# Shaping a minibinder for a hydrogenase maturation protease

The target, a hydrogenase maturation protease from unclassified Actinomycetota: MGDAVVVIGVGNPDRGDDGVGPEVLARLAGRVPGGVRLMRLAGADPAEIMEAWSGSAGAILVDATVSGVAPGTITRFDAVAGPLPAGVRLASTHVLGAETAVEMARALGRLPGRLVVYGVEGESFTAGSGLSPVVAAALPAAAERILEEVRGA

The starting binder, 76 residues long: GLKSFFQVIGDKVVIVLREKADSGNEDDDKIHIAVLDPKTRKFVNIYTSDPNGEVTYSDTSATYSKDGKSATVSFN

Here is the predicted structure of the unmutated complex.
């Protein structure tokens, strides 16, 4: 476990299924190996995201997706290998999603050596609500997949 | 480190990112101006320049100016 890995949960827990990132991080707390950092970012500001993985050998972004697949679907993207597919967006409370930070970092040569995006497909992003039941039901499995990845790294 | 901000201009998003140089000298910092097409999620242009200039915006461009010289990142 020599190399630093950061798991970044992106999203606003006050906006329905945009709370996926923080909620997955809550499930990882106390369970990740030494050398793994957990960071919560409320938004997708490119500078904050690039700062979060700066100095780490690898990063995992956790966020809600909007792509049209069934809500609660968990998808893993190798973001070093290429951009997220055109039909997939990461949820955001403003015009920029976290995929913007990823692509800006790629263009500037600032990606970490390993970058993975774990998405959980959202159903509803209504302000003032918690996670939808179908999305909440998916979070234990999403957390376990991320744990397997950081333990196998 | 890094600071960024953005502004929606027309149908584009203009992102300005200040990157602090490893030297610690502010004159070595970089200013990146990127124009994002939010429909395609692709960058139209990325321009990099030295710091301590002024960034201004119009409906079709962002302009970085320093010492009587300027460079413009255009978008439509």
């Amino acid at each position: 476990m020599g190399d630093a890995v950061v798991v970044i949960g992106v999203g606003n827990p006050d906006r329905g299924d945009d709370g996926v990132g923080p909620e997955v991080l809550a499930r990882l707390a106390g369970r990740v190996p030494g050398g793994v950092r957990l960071m919560r970012l409320a938004g997708a500001d490119p500078a904050e995201i690039m700062e979060a993985w700066s100095g780490s050998a690898g990063a995992i972004l956790v966020d809600a997706t909007v792509s049209g697949v069934a809500p609660g679907t968990i998808t893993r993207f190798d973001a070093v290998a290429g951009p997220l597919p055109a039909g997939v967006r990461l949820a955001s409370t403003h015009v920029l999603g976290a995929e913007t930070a990823v692509e800006m970092a790629r263009a500037l040569g600032r990606l970490p050596g390993r970058l993975v995006v774990y998405g959980v497909e959202g159903e509803s992003f209504t302000a003032g609500s918690g996670l939808s039941p179908v999305v909440a039901a998916a979070l234990p499995a999403a957390a376990e997949r991320i744990l397997e990845e950081v333990r196998g790294a | 480190g890094l600071k960024s901000f953005f502004q929606v201009i027309g149908d584009k998003v203009v992102i300005v990112l200040r990157e602090k140089a490893d030297s610690g000298n502010e004159d070595d910092d970089k200013i990146h101006i990127a124009v994002l097409d939010p429909k395609t999620r692709k960058f139209v242009n990325i321009y990099t320049s030295d710091p301590n200039g002024e960034v201004t915006y119009s409906d079709t461009s962002a302009t970085y100016s320093k010492d009587g010289k300027s460079a413009t990142v255009s978008f439509n």

The site spans helices and loops of the target. It offers nonpolar surface at Pro46, Ala47, Met50, Val95, Leu96, Met104 and Leu108, alongside acidic Asp45, Glu51, Glu99 and Glu103 and basic Arg89 and Arg110. The binder meets it mainly with β-strands.

All structures and verdicts here come from computation, not from measurements of binding. Each round alters the best design so far, called the template, and is compared with it. Residues are the binder's unless assigned to the target.

## Round 1

Glu19 forms a salt bridge with target Arg110. Arg41 pairs with target Glu99 and hydrogen-bonds to the target backbone, close to its Arg89. What do Glu19→Asp and Arg41→Val do?

The pair is computed to be favorable and enters the template. Asp19 keeps the salt bridge, while Val41 rests against target Arg89, Glu99 and Glu103. Relief of repulsion between the arginines may contribute, though this round cannot separate the changes.

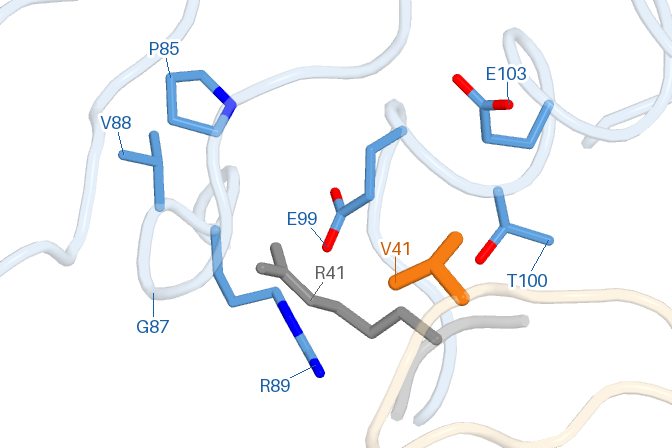
Arg41→Val, with the old side chain gray, the new one orange, and target residues including Arg89, Glu99 and Glu103 blue. Only one of the repeated predictions is pictured each time, with dashes for its possible hydrogen bonds; the description keeps to bonds found in a majority of the models.

## Round 2

Phe6 covers target Val95 and Leu96, Val8 touches target Val95, and Val41 lies against target Arg89. How do Phe6→Gln, Val8→Glu and Val41→Arg fare?

The variant is far less likely to bind, by the model. Gln6 loses target Val95, Glu8 sets a charge against it, and Arg41 again approaches target Arg89. Polar groups on a nonpolar patch probably compound the repulsion.

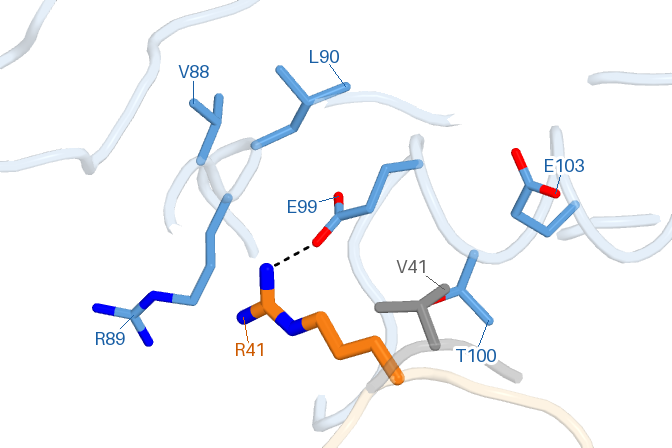
Val41→Arg beside target Arg89, Glu99 and Glu103.

## Round 3

Asp19 pairs with target Arg110, Ala34 grazes target Met104, and Phe43 contacts target Glu103 and Met104. What follows from Asp19→Thr, Ala34→Ile and Phe43→Leu?

The set is predicted to be roughly neutral, so the template stays. Thr19 touches target Arg110 without a salt bridge, and Ile34 packs against target Met104 as Leu43 leaves it. Gains and losses may cancel.

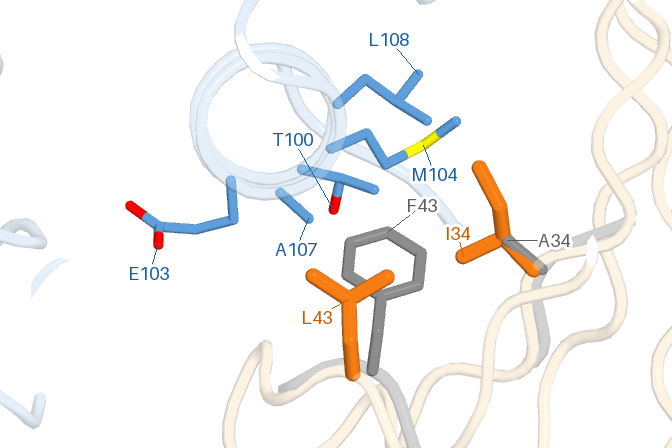
Phe43→Leu and Ala34→Ile near target Glu103, Met104 and Leu108.

## Round 4

Leu2 makes a backbone hydrogen bond to target Glu51, Lys3 pairs with target Glu48, and Phe6 spans target Val95 and Leu96. What about Leu2→Gly, Lys3→Glu and Phe6→Leu?

Together they are computed to be strongly unfavorable. Gly2 has no lasting contact, Glu3 loses the salt bridge, and Leu6 retains only target Leu96. The first strand seems to loosen at several points.

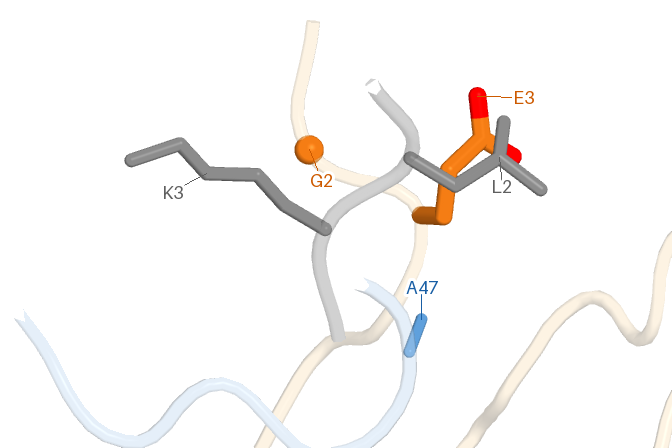
Leu2→Gly and Lys3→Glu near target Ala47, with the old binder overlaid on the new pose.

## Round 5

Val41 sits against target Arg89, Glu99 and Glu103. What does Val41→Arg do alone?

The reversal is predicted to be deleterious. Arg41 regains its salt bridge to target Glu99 and its hydrogen bonds to the backbone of target Pro85, Ala86 and Val88. These apparently fail to repay the cost of confining a positive charge beside target Arg89.

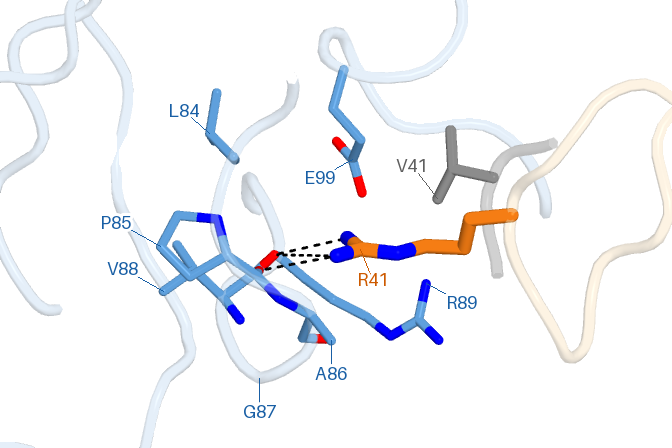
Val41→Arg with target Pro85, Ala86, Val88, Arg89 and Glu99.

## Round 6

Asp19 holds a salt bridge with target Arg110. How does Asp19→His compare?

By the model, binding becomes less likely. His19 touches and hydrogen-bonds to target Arg110, but the salt bridges from positions 19 and 22 both disappear. Lost charge pairing may matter, although round 3 absorbs the same loss with threonine and accompanying changes.

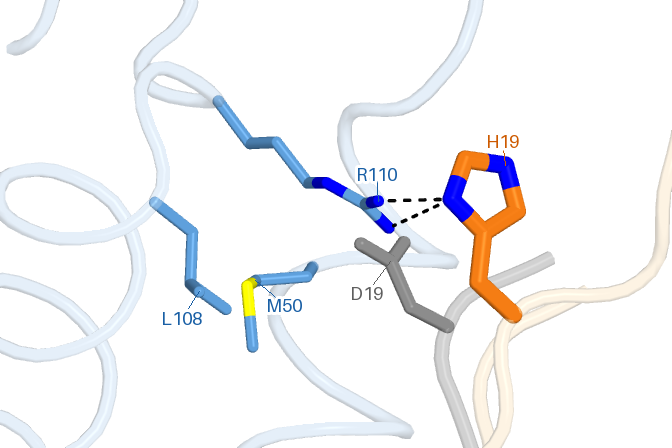
Asp19→His near target Met50, Leu108 and Arg110.

## Round 7

Lys3 pairs with target Glu48, Asp19 pairs with target Arg110, and loop residue Thr40 brushes target Arg89. What comes of Lys3→Phe, Asp19→Gln and Thr40→Glu?

The combination is computed to be unfavorable. Phe3 only skims target Ala47, Gln19 touches target Arg110, and Glu40 has no stable partner. The missing salt bridges, including Asp22's, are a possible cause.

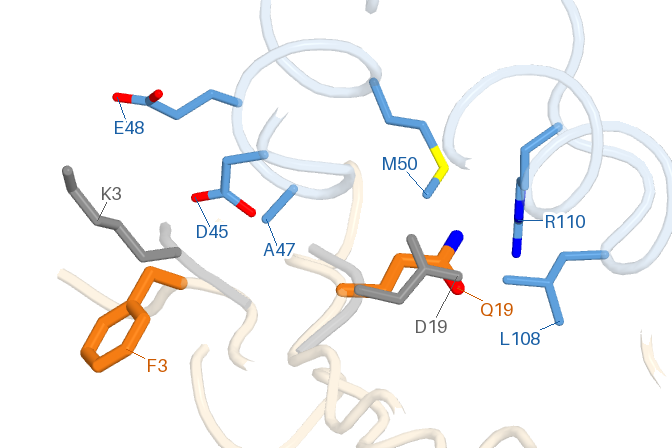
Lys3→Phe and Asp19→Gln with target Ala47, Glu48 and Arg110.

## Round 8

Ile15, on the second strand, contacts target Leu96 and Met104. Does Ile15→Leu matter?

It is predicted to be deleterious. Leu15 keeps target Met104 but trades target Leu96 for Pro46. Since the side chains are isomers, the difference probably lies in how their branching fits this surface.

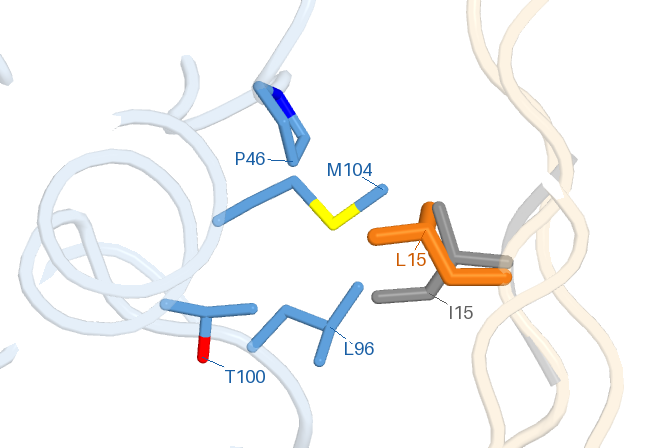
Ile15→Leu among target Pro46, Leu96, Thr100 and Met104.

## Round 9

Lys3 bridges to target Glu48, and Val41 adjoins target Arg89. What happens with Lys3→Arg and Val41→Arg?

The model makes this variant less likely to bind. Arg3 gives up the salt bridge, while Arg41 pairs with target Glu99 beside target Arg89. Given round 5, Arg41 could suffice to explain the result.

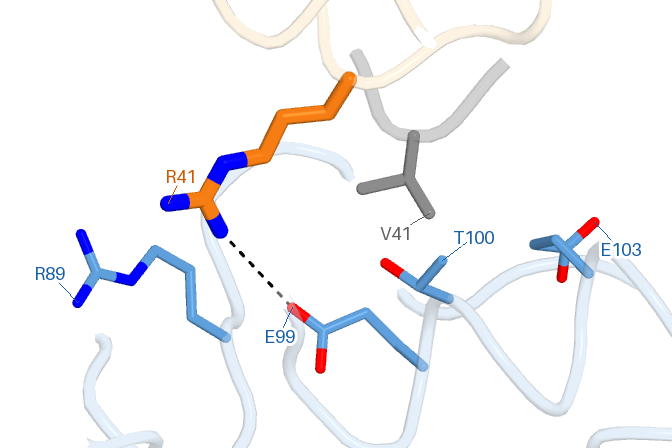
Val41→Arg near target Arg89, Glu99, Thr100 and Glu103.

## Round 10

Gly1 grazes target Glu51, Phe6 covers target Val95 and Leu96, and Lys39 makes a backbone hydrogen bond to target Arg89. How do Gly1→Glu, Phe6→Ile and Lys39→Tyr fare?

They are predicted to be strongly deleterious. Glu1 stays marginal, Ile6 misses target Val95, and Tyr39 loses the hydrogen bond. As in rounds 2 and 4, the aromatic ring's reach may be missed, but it is not tested alone.

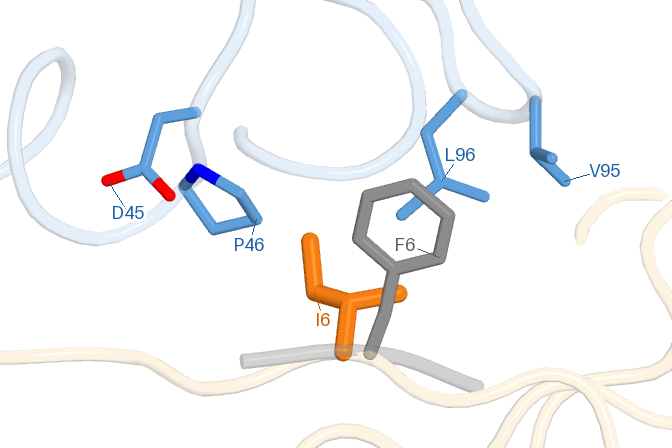
Phe6→Ile near target Pro46, Val95 and Leu96.

## Round 11

Leu17 contacts target Pro46, Ala47 and Met104, Lys20 bonds with target Glu51 and Arg110, and Val41 meets target Arg89. What do Leu17→Ile, Lys20→Glu and Val41→Lys yield?

The computed effect is very unfavorable. Ile17 keeps only target Met104, Glu20 loses both partners, and Lys41 brings positive charge back beside target Arg89. Each could contribute.

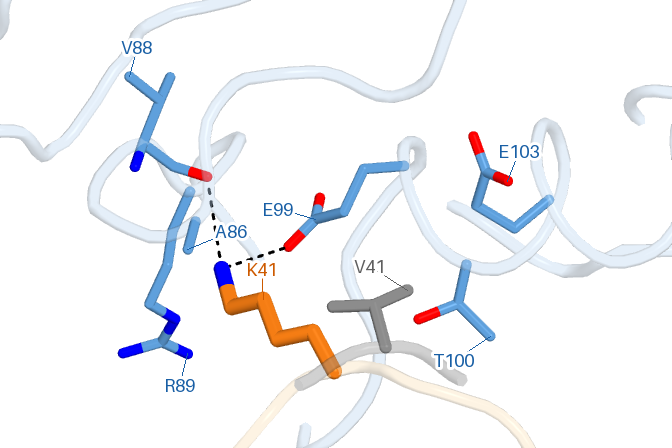
Val41→Lys with target Val88, Arg89 and Glu99.

## Round 12

Loop residue Asp22 pairs with target Arg110, and Ile46 leans on target Leu108. What is the effect of Asp22→Leu and Ile46→Val?

Binding is far less likely, by the model. Leu22 finds no lasting contact, and the shorter Val46 hardly reaches target Leu108. Round 3 tolerates losing this salt bridge, so thinner packing or leucine's effect on the loop may be involved.

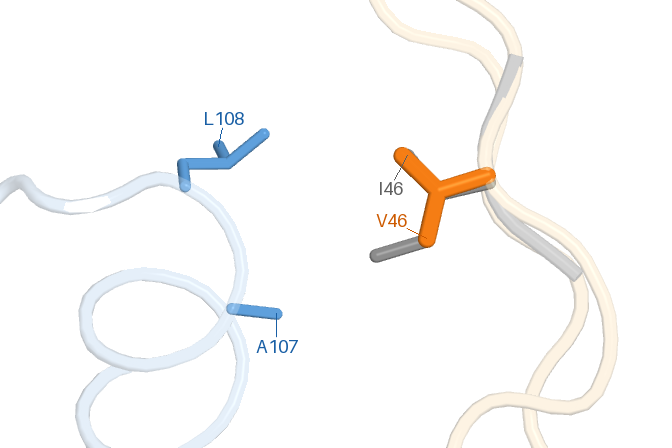
Ile46→Val beside target Ala107 and Leu108.

## Round 13

Val41 touches target Arg89, Glu99 and Glu103, while Thr72 has no regular target partner. What about Val41→Arg with Thr72→Val?

This pair is computed to be unfavorable. Val72 remains unengaged, and Arg41 repeats its contacts from round 5, suggesting the same charge conflict.

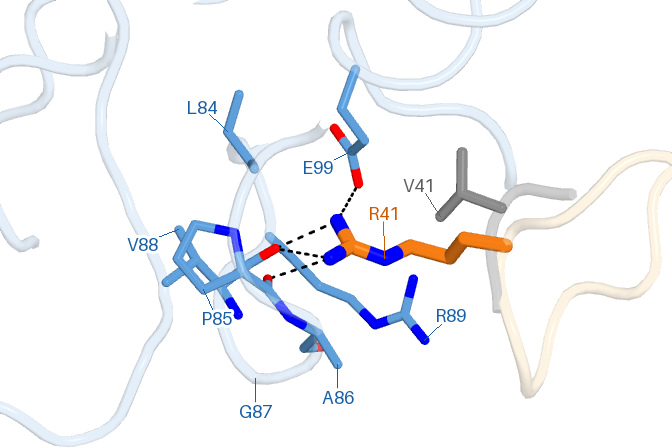
Val41→Arg alongside target Pro85, Val88, Arg89 and Glu99.

## Round 14

Ala21 sits in a loop without consistent target contact. What does Ala21→Ser do?

It is predicted to be beneficial and joins the template. Ser21 makes no consistent contact either. Elsewhere, Leu2 settles onto target Ala47, Met50 and Glu51, while Lys3 leaves target Glu48 and Leu17 leaves target Pro46. Similar shifts occur in round 5, so the contacts do not explain the gain.

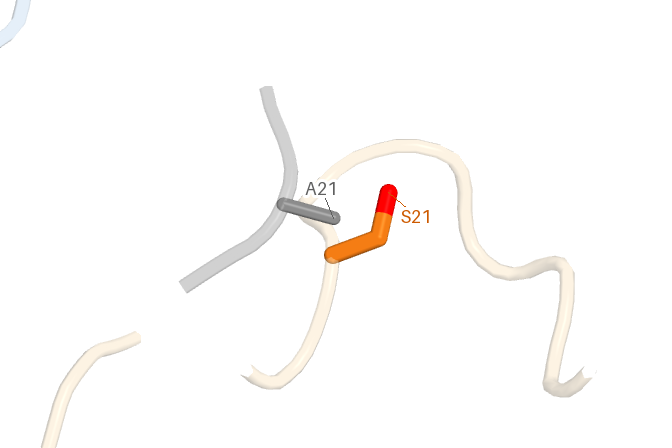
Ala21→Ser, with no target residue near enough to draw.

## Round 15

Leu2 now contacts target Ala47, Met50, Glu51 and Arg110, Lys3 brushes target Ala47, and Lys69 has no stable target partner. How do Leu2→Met, Lys3→Arg and Lys69→Glu compare?

The variant is more likely to bind, by the model, and becomes the template. Met2 keeps leucine's partners except target Arg110, Arg3 remains marginal, and Glu69 stays unengaged. Flexible methionine might fit better, but the contacts single out no cause.

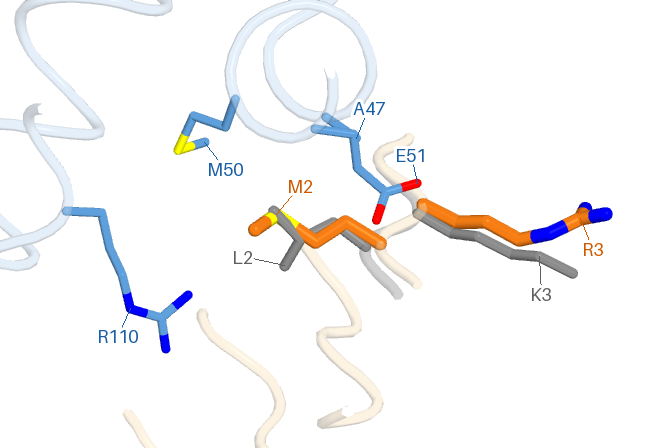
Leu2→Met and Lys3→Arg near target Ala47, Met50, Glu51 and Arg110.

## Round 16

Val13 rests on target Leu96, and Leu36 lightly touches target Leu96 and Thr100. What follows from Val13→Ala and Leu36→Gln?

The changes are computed to be unfavorable. Gln36 gains a hydrogen bond to target Thr100, but Ala13 scarcely reaches target Leu96, and Phe6 loses target Val95. The lost nonpolar packing probably outweighs the new bond.

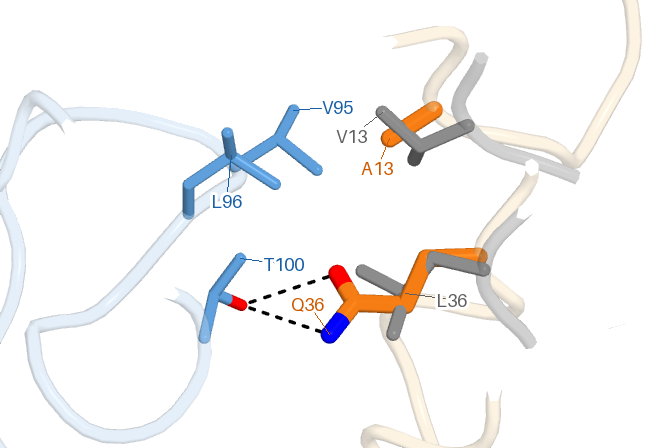
Leu36→Gln and Val13→Ala with target Val95, Leu96 and Thr100.

## Round 17

Val13 contacts target Leu96, and Phe43 lies across target Glu103 and Met104. What do Val13→Leu and Phe43→Leu do?

The predicted effect is strongly deleterious. Leu13 leaves target Leu96 and only grazes its neighbor Val95, whereas Leu43 keeps both partners. Since Leu43 also appears in neutral round 3, position 13 is the likelier cause, though it is not isolated.

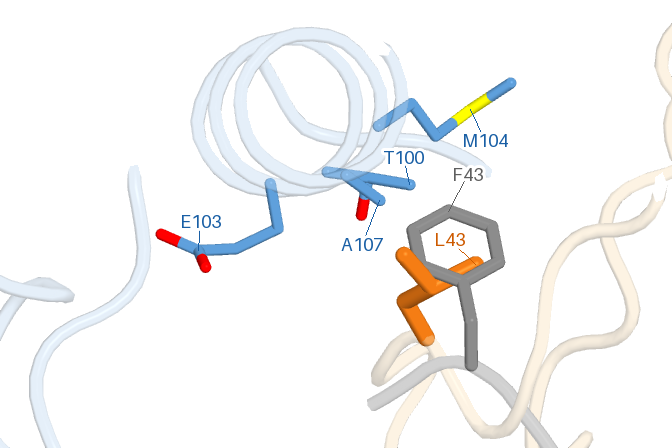
Phe43→Leu beside target Glu103, Met104 and Ala107.

## What this target wants

The best design comes from round 15 and is far more likely to bind than the start, by the model, with a confidently predicted interface. It carries Leu2→Met, Lys3→Arg, Glu19→Asp, Ala21→Ser, Arg41→Val and Lys69→Glu.

Its sequence: GMRSFFQVIGDKVVIVLRDKSDSGNEDDDKIHIAVLDPKTVKFVNIYTSDPNGEVTYSDTSATYSKDGESATVSFN

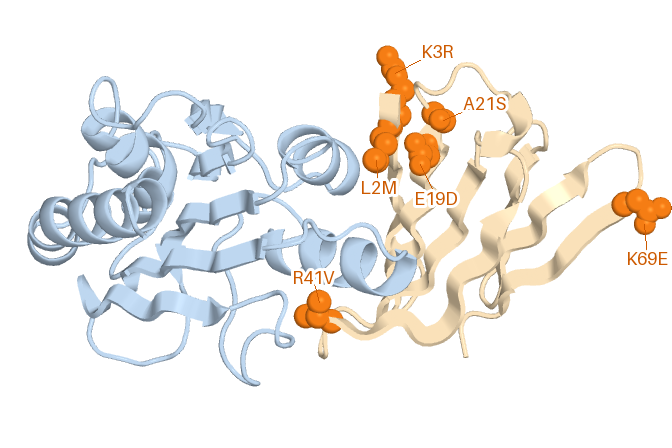
The final complex, with the target pale blue, the binder pale orange, and side chains that differ from the start as orange spheres.

The predictions favor a closely fitted nonpolar face. Aromatic Phe6 and β-branched Val8, Val13 and Ile15 cover the patch at target Val95 and Leu96. Met2 and Leu17 cover target Ala47 and Met50, while Ile15, Leu17 and Phe43 meet target Met104, and His32 meets target Leu108.

Around this face, the favored design has Ser4 hydrogen-bonding to target Asp45, acidic Asp19 pairing with target Arg110, and small, uncharged Val41 beside target Arg89. Serine is preferred to alanine at position 21, for unclear reasons.

Single changes argue against arginine at 41, histidine at 19 and leucine at 15. Grouped changes warn, less conclusively, against replacing Phe6, resizing Val13, or disturbing Leu17, Lys20, Asp22 and Ile46. In these predictions, extra hydrogen bonds appear to be a poor trade when they crowd like charges or cost nonpolar packing.